User: The target is a DUF2493 domain-containing protein from Microbacteriaceae.

Target sequence: MGAPARILMTGSRSWANPEISSDALSATLALLNAPIMGSVLVHGAEPGADMVLAGEARKLGMSTEAHAGQWNQHTPACPDWDKANAVCRLAGNRRDAEMVHMGATICIAFPTHGYALAPGEDRAETSRGTWACAEASRKACIPTIVVWGKDLYPFGNEALAMLQRDAQLKRVSLGAQGQLSILNTWLPF

Starting minibinder: PPPLDWDNEEEFKAKVKPLLAVFVDGGLISEEDVKSVLDDDDELLSPAVRFQSVLIGLHSEENKEKIKALVKEHPEPFRDALGINV

Modelled complex:
């Protein structure tokens, strides 16, 4: 059993699947060989994925660490178009960057949409913040995994190497209700 | 083959472009999807992020047999972009 993990998560406000969330947390702890007790889920305190994951983490026996955005505050770096807004539209990005900077054992991301809008989709339906936080985590050399449907996908070479090693060891087993699979490369072929 | 360098954007694009073409030829993605990976100018979402989003969207039971066939027909693009040995 390895050291307790600091699990950073990011996800869409439209994420609403507690069963997959629970299975993803269990699979992540198994992937890390980390104990449940003492491990912490770090999240942005937003509706959707943040709250669902936090709830499932507590049910499993993990601690949670919430980082709310400073929505009513601007910084000198904010552009003029945003400074005109009472609600800072960059506060979430700053909060995410802060969480990434604090460091984590792994990042798990829960988008509900691809990065680009399909024809006719409203921009409010995108998961752009989720993808951006995952990219920031990857750039900080934090192994990053995307949960899509019932599968875990490596997001960058750190996660790819981790998943390839785990598949060789065959350590990760998903709960029957979760049906998550671990991809060490782009499978299933 | 060594893993792609996600932070060398021009090298990344060059390495994944042949595979994107295979997916277009196979009817799995459109030319607009290729442009979204290679040509979009996005401060937060690198070509690597955009490529992974497309790739994840293709990973389904519906596409499994077609992708297996494409791997056999075009092994080098899959090896070069994804590290798959055939």
């Amino acid at each position: 059993m390895g050291a307790p993990a600091r699990i950073l998560m990011t996800g869409s406000r439209s994420w609403a699947n507690p069963e997959i969330s629970s299975d993803a947390l269990s699979a992540t702890l198994a992937l890390l060989n980390a104990p449940i007790m003492g491990s912490v889920l770090v999240h942005g305190a937003e509706p959707g994925a943040d709250m669902v994951l936090a709830g499932e983490a507590r049910k499993l026996g993990m601690s949670t660490e919430a980082h709310a955005g400073q929505w009513n505050q601007h910084t000198p770096a904010c552009p003029d178009w945003d400074k005109a807004n009472a609600v800072c539209r960059l506060a979430g990005n700053r909060r995410d960057a802060e969480m990434v900077h604090m460091g984590a054992t792994i990042c798990i991301a829960f988008p509900t949409h691809g990065y680009a809008l399909a024809p006719g989709e409203d921009r409010a339906e995108t998961s752009r913040g989720t993808w951006a936080c995952a990219e920031a985590s990857r750039k900080a050399c934090i192994p990053t995994i995307v949960v899509w449907g019932k599968d875990l996908y490596p997001f960058g070479n750190e996660a790819l190497a981790m998943l390839q090693r785990d598949a060789q060891l065959k350590r990760v087993s998903l709960g029957a209700q979760g049906q998550l699979s671990i991809l060490n490369t782009w499978l299933p072929f | 083959p060594p893993p792609l360098d996600w932070d060398n954007e021009e090298e990344f694009k060059a390495k994944v472009k042949p595979l994107l073409a295979v997916f277009v030829d196979g009817g799995l993605i459109s030319e607009e999807d290729v442009k979204s990976v290679l040509d979009d100018d996005d401060e937060l979402l690198s070509p690597a992020v955009r490529f992974q989003s497309v790739l994840i969207g293709l990973h389904s039971e519906e596409n499994k047999e077609k992708i297996k066939a494409l791997v056999k027909e075009h092994p080098e693009p899959f090896r070069d972009a994804l590290g798959i040995n055939v």

Expert: All structures and binding outcomes here are computed predictions, not measurements.

User: The first design is D7N+I56A. The binder's loop residue D7 forms a salt bridge with target R138, and I56, in helix 3, packs against target V146, W148 and Y153. Which direction does predicted affinity move?

Expert: Downward, so the starting binder remains the template, the best design so far. N7 hydrogen-bonds to R138, while A56 contacts W148 and W186 but loses V146 and Y153. Lost charge pairing, reduced hydrophobic packing or both could be responsible.

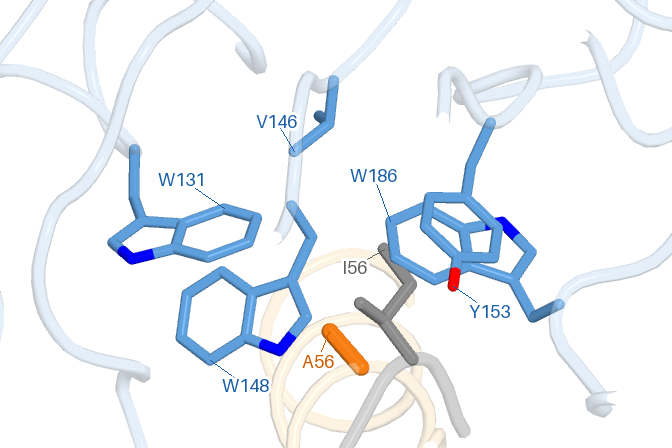
I56A near target V146, W148 and Y153, with the old side chain gray, the new one orange and target residues blue. Here and below, any dashes link polar atoms that lie close in one sampled model; the text follows the consensus of the predictions, so the two can differ.

User: V37, in helix 2, has no steady target contact. Would V37F bind less well than the template?

Expert: No, it is predicted to bind about as well, and the template stays. F37 only grazes target L117, probably burying too little surface to matter.

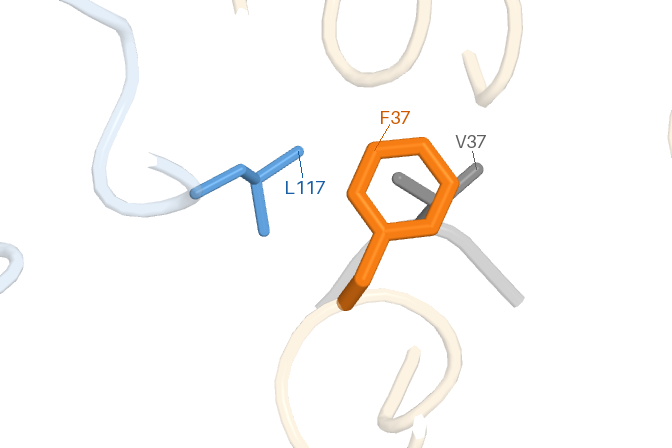
V37F near target L117, with the old binder overlaid on the new pose.

User: Loop residue L44 rests against target A132, and I56 against V146, W148 and Y153. Is L44A+I56K tolerated?

Expert: No, predicted affinity falls sharply and the design is dropped. The complex cannot be modelled with confidence, so its contacts are unknown. Burying a charged lysine in a hydrophobic patch is a plausible cost, though L44A may contribute.

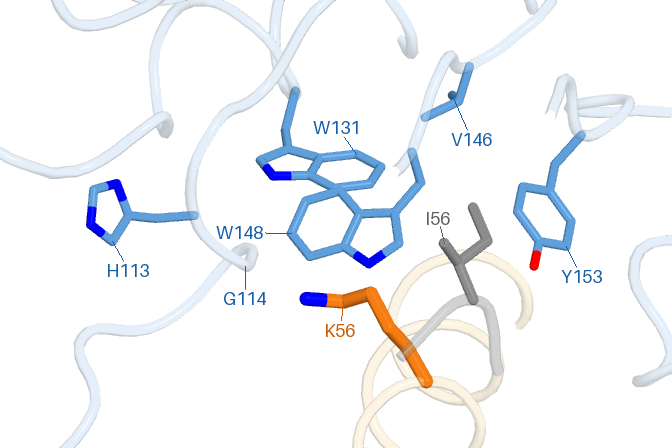
I56K near target W131, V146, W148 and Y153.

User: V49, in helix 3, lies against target W131, E135 and F155. Is V49T worth pursuing?

Expert: Yes, it is predicted to bind better and becomes the template. T49 keeps the packing on W131 and F155 and hydrogen-bonds to E135. Threonine has valine's branched shape with a hydroxyl in place of a methyl, which likely suits this border between aromatic rings and a carboxylate. Binder D42 and the S46 backbone also gain hydrogen bonds, to Y115 and E135 respectively.

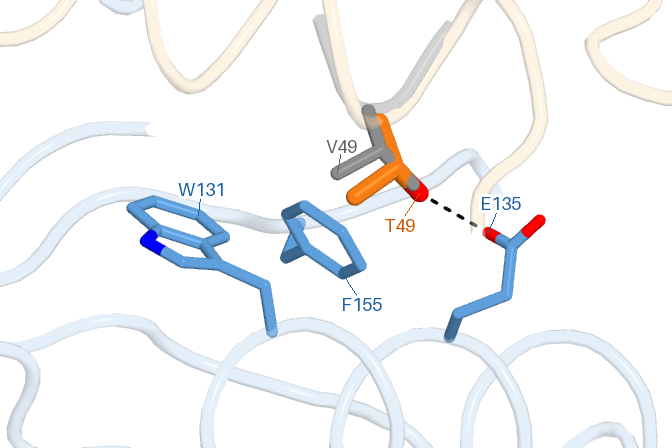
V49T with target W131, E135 and F155.

User: The backbone of loop residue L4 hydrogen-bonds to target N157, while L58 in helix 3 has no lasting contact. Is L4E+L58F an upgrade?

Expert: No, it is a predicted downgrade, so the template stands. Neither new residue holds on to the target, and binder P3 and W6 lose their packing on N157 and F155. That suggests a loosened N-terminal loop, although the replacements cannot be judged separately.

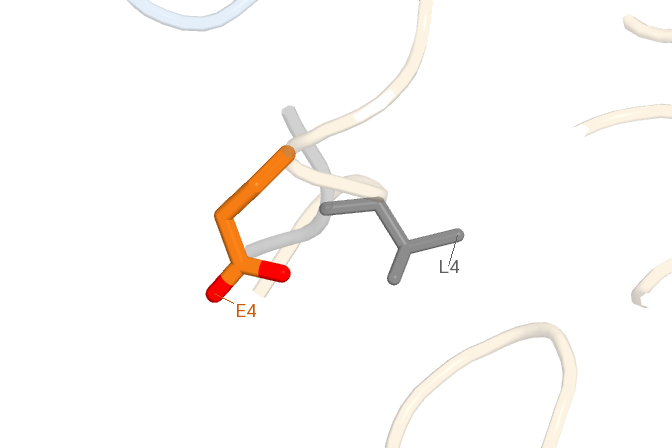
L4E, with no target residue close enough to draw.

User: S46, just before helix 3, hydrogen-bonds to target E135 through both backbone and side chain. Should I expect S46W to leave binding intact?

Expert: Expect a large change for the worse, so serine stays. W46 lies against E135 and K139 without those hydrogen bonds. A bulky ring on this charged surface seems a poor substitute for a small hydroxyl.

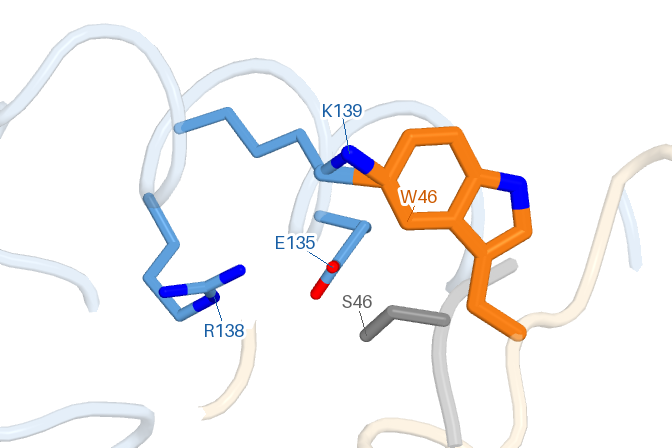
S46W near target E135, R138 and K139.

User: In helix 3, Q52 touches target F155 and hydrogen-bonds to W186, which L55 also packs against. Which way does affinity move with Q52F+L55A?

Expert: Upward in the prediction, and both replacements enter the template. F52 nestles among W131, V146, Y153, P154, F155 and W186, while A55 only brushes L187 and F189. Filling that largely aromatic pocket with a ring is the likely benefit, but this design does not separate it from the trimming at 55.

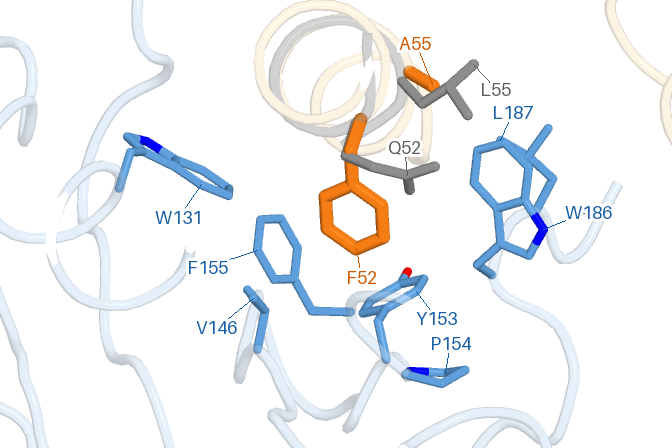
Q52F+L55A with target W131, V146, Y153, P154, F155, W186 and L187.

User: F52 now occupies that pocket, and I67 in helix 4 touches target F189. Would F52L+I67Y bind less well?

Expert: Yes, far less well by prediction, and the template is unchanged. L52 retains only F155 and W186, Y67 lies against L187 and F189, and the binder shifts on the target. An underfilled pocket could explain this, as could the bulkier tyrosine.

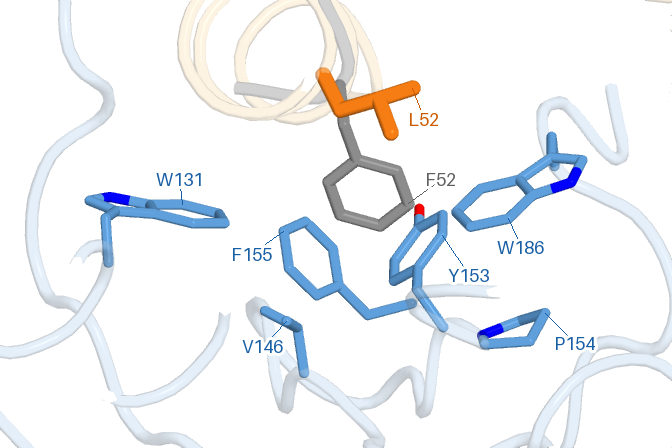
F52L near target W131, Y153, F155 and W186.

User: S36, in helix 2, rests against target Y115. Is S36A tolerated?

Expert: Yes, with predicted affinity essentially unchanged, so it is not adopted. A36 touches Y115 too, suggesting that this contact does not need the hydroxyl.

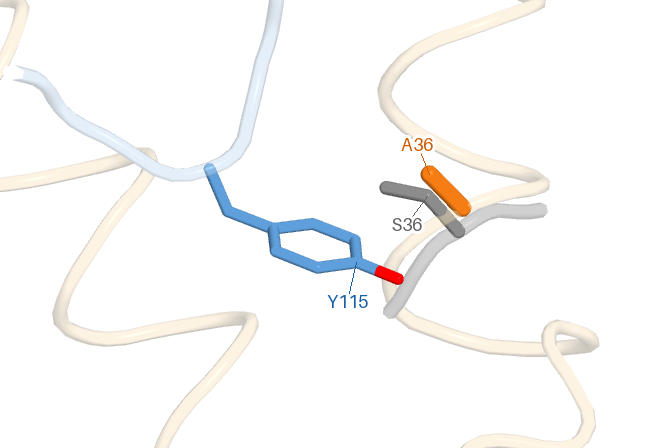
S36A beside target Y115.

User: Back to F52, in its pocket around target W131, Y153 and F155. Is F52L alone worth pursuing?

Expert: No, it is predicted to bind far worse, so F52 stays. L52 keeps only F155, and a new salt bridge from binder D40 to target R123 does not make up the difference. This replacement is enough for a large loss without I67Y, probably because leucine cannot span the pocket as a flat ring does.

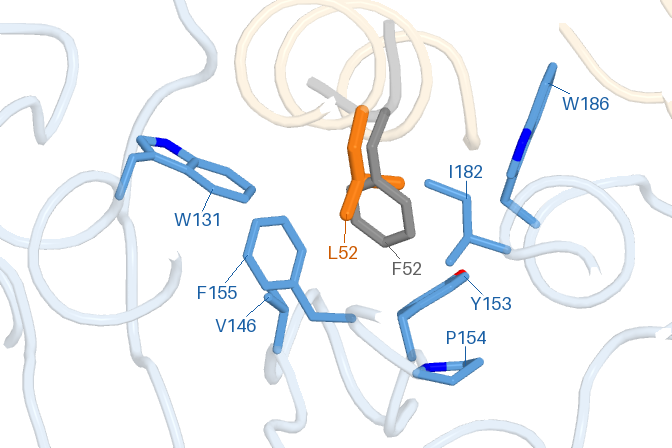
F52L near target W131, V146, Y153, P154 and F155.

User: Loop residue D40 hydrogen-bonds to target Y115, and F51 in helix 3 just grazes L187. Is D40H+F51W an upgrade?

Expert: No, it is a steep predicted downgrade and is set aside. H40 still hydrogen-bonds to Y115 and W51 packs against W186, so the contacts do not explain the loss, and neither replacement can be singled out.

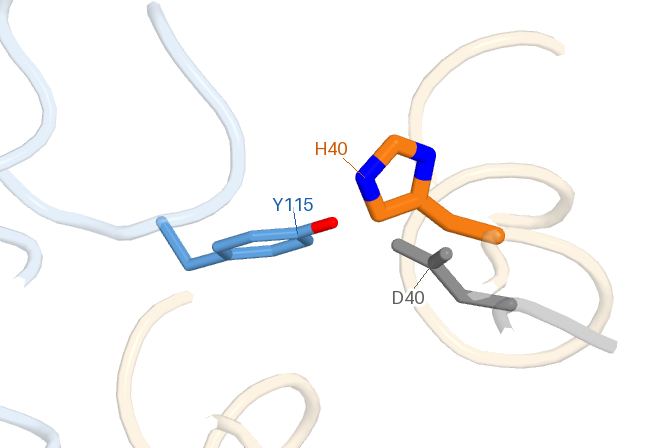
D40H beside target Y115.

User: L44 touches target A132 from the loop before helix 3. Should I expect L44P to change binding?

Expert: Expect a change for the better, making this the new template. P44 itself only skims Y115, R128 and E135, but the contacts around it rearrange. Binder E43 gains a hydrogen bond to Y115 and L45 gains packing on E135, while D40 loses its bond to Y115 and D42 its salt bridge to R128. Proline restricts the backbone, so it may hold the loop in a favorable shape.

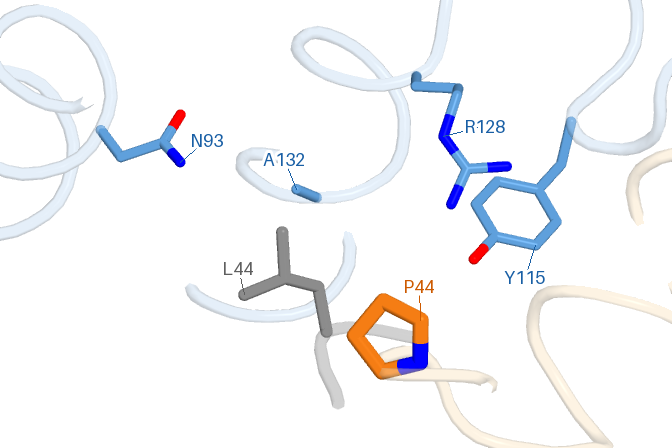
L44P near target Y115, R128 and A132.

User: In this template, F52 contacts target W131, V146, Y153, P154, F155 and F189. Where does affinity go with F52M?

Expert: Sharply downward in the prediction, so the template holds. M52 reaches W131, Y153 and F155 but misses the rest. A flexible, slender chain apparently cannot replace the ring's broad surface.

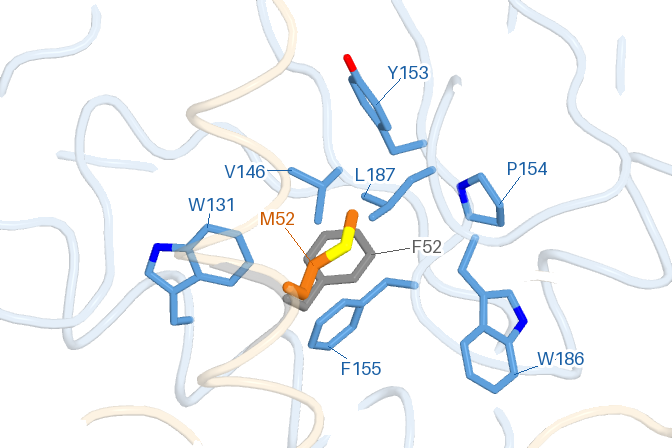
F52M near target W131, V146, Y153, P154 and F155.

User: L4 bonds through its backbone to target N157, and F51 now packs against F189. Would L4K+F51M bind less well?

Expert: Yes, it is predicted to bind less well and is not kept. K4 preserves the backbone bond, but neighboring P3 loses N157, and M51 lies against W186 instead of F189. Either disturbance could account for the decline.

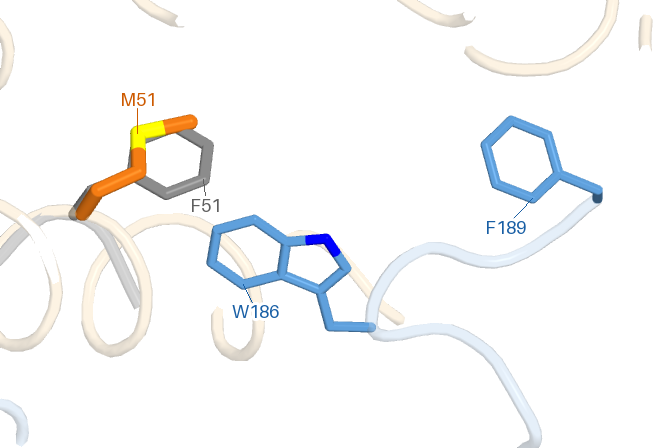
F51M near target W186 and F189.

User: Both W6 and L45 sit in loops, W6 against target R138, F155 and G156, and L45 against Y115, W131, A132 and E135. Is W6Q+L45W tolerated?

Expert: No, much of the predicted affinity is lost, and the template remains. Q6 hydrogen-bonds to R138 but gives up F155 and G156. W45 keeps most of leucine's partners, loses E135 and adds R128, including a bond to its backbone. Lost aromatic packing at 6 or excess bulk at 45 may outweigh the new bonds.

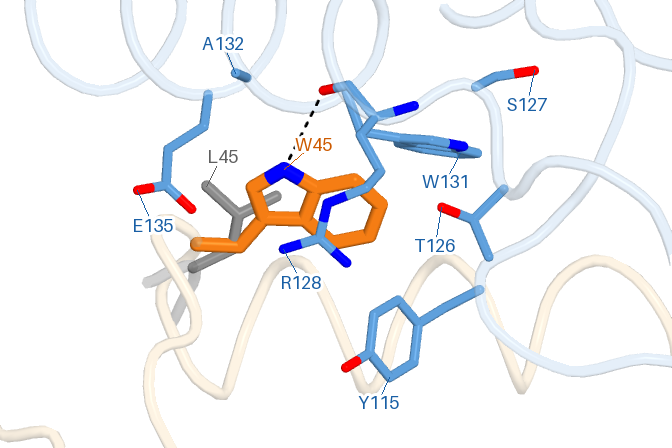
L45W near target Y115, R128, W131, A132 and E135.

User: Is F52I worth pursuing, with F52 lying among target W131, Y153, F155 and their neighbors?

Expert: No, it is predicted to bind worse, so phenylalanine is retained. I52 touches only F155. The contacts do not explain why the loss is milder than with leucine or methionine, but all three suggest that hydrophobicity alone is not enough here.

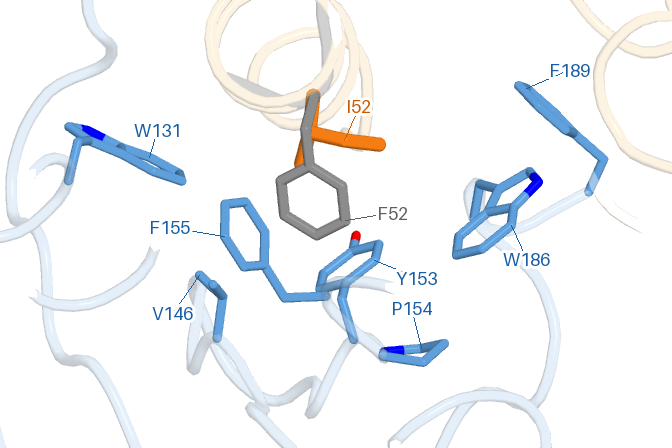
F52I near target W131, V146, Y153, P154 and F155.

User: I67, in helix 4, now rests on target W186. Is I67L an upgrade?

Expert: No, it is a predicted sideways move, leaving the template as it is. L67 makes only glancing contact with F189, and binder H59 also loses W186. These contacts with the target's C-terminal tail appear to contribute little.

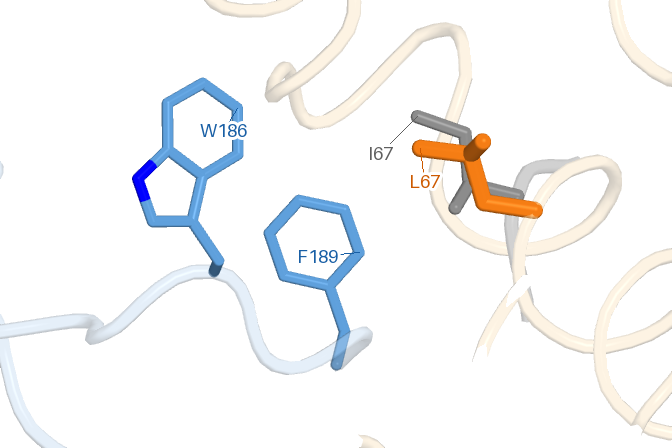
I67L near target W186 and F189.

User: L82, in helix 5, packs against target L187 and F189. Should I expect L82V to leave binding intact?

Expert: Yes, predicted binding is about the same, and the template stays. V82 keeps L187 but loses F189, and binder H59 loses W186 and L187. Again, the exact packing against the tail seems to matter little.

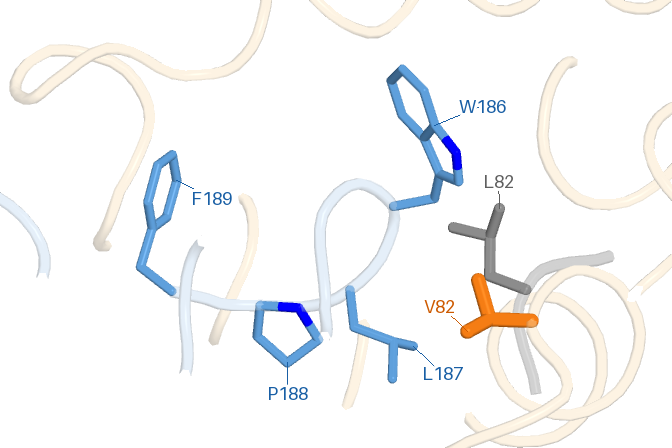
L82V near target W186, L187, P188 and F189.

User: Which design is best overall, and what does this target want from a binder?

Expert: The best carries L44P+V49T+Q52F+L55A. It is predicted to bind far better than the starting binder, with a confidently modelled interface.

Final sequence: PPPLDWDNEEEFKAKVKPLLAVFVDGGLISEEDVKSVLDDDDEPLSPATRFFSVAIGLHSEENKEKIKALVKEHPEPFRDALGINV

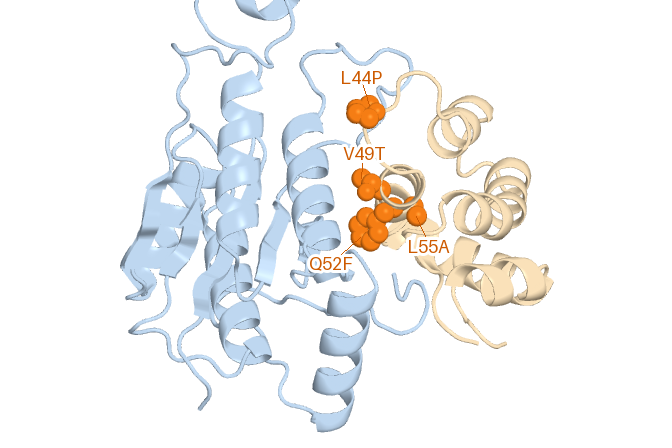
The final complex, with the target pale blue, the binder pale orange and side chains that differ from the start as orange spheres.

The predictions favor an interface built around binder helix 3. Position 52 wants phenylalanine, filling the pocket of target W131, V146, Y153, P154 and F155. Threonine at 49 combines aromatic packing with a hydrogen bond to target E135, which the small, polar S46 also engages. Proline suits the loop at 44. The best design also keeps hydrophobic side chains at 45 and 56, and W6 and D7 against target R138, although those positions are tested only in pairs, as is A55.

The predictions argue against aliphatic side chains at 52 and tryptophan at 46 and, less certainly, against shrinking or charging 56 or putting a charge at 4. The replacements tested singly at 36, 37, 67 and 82 make little predicted difference.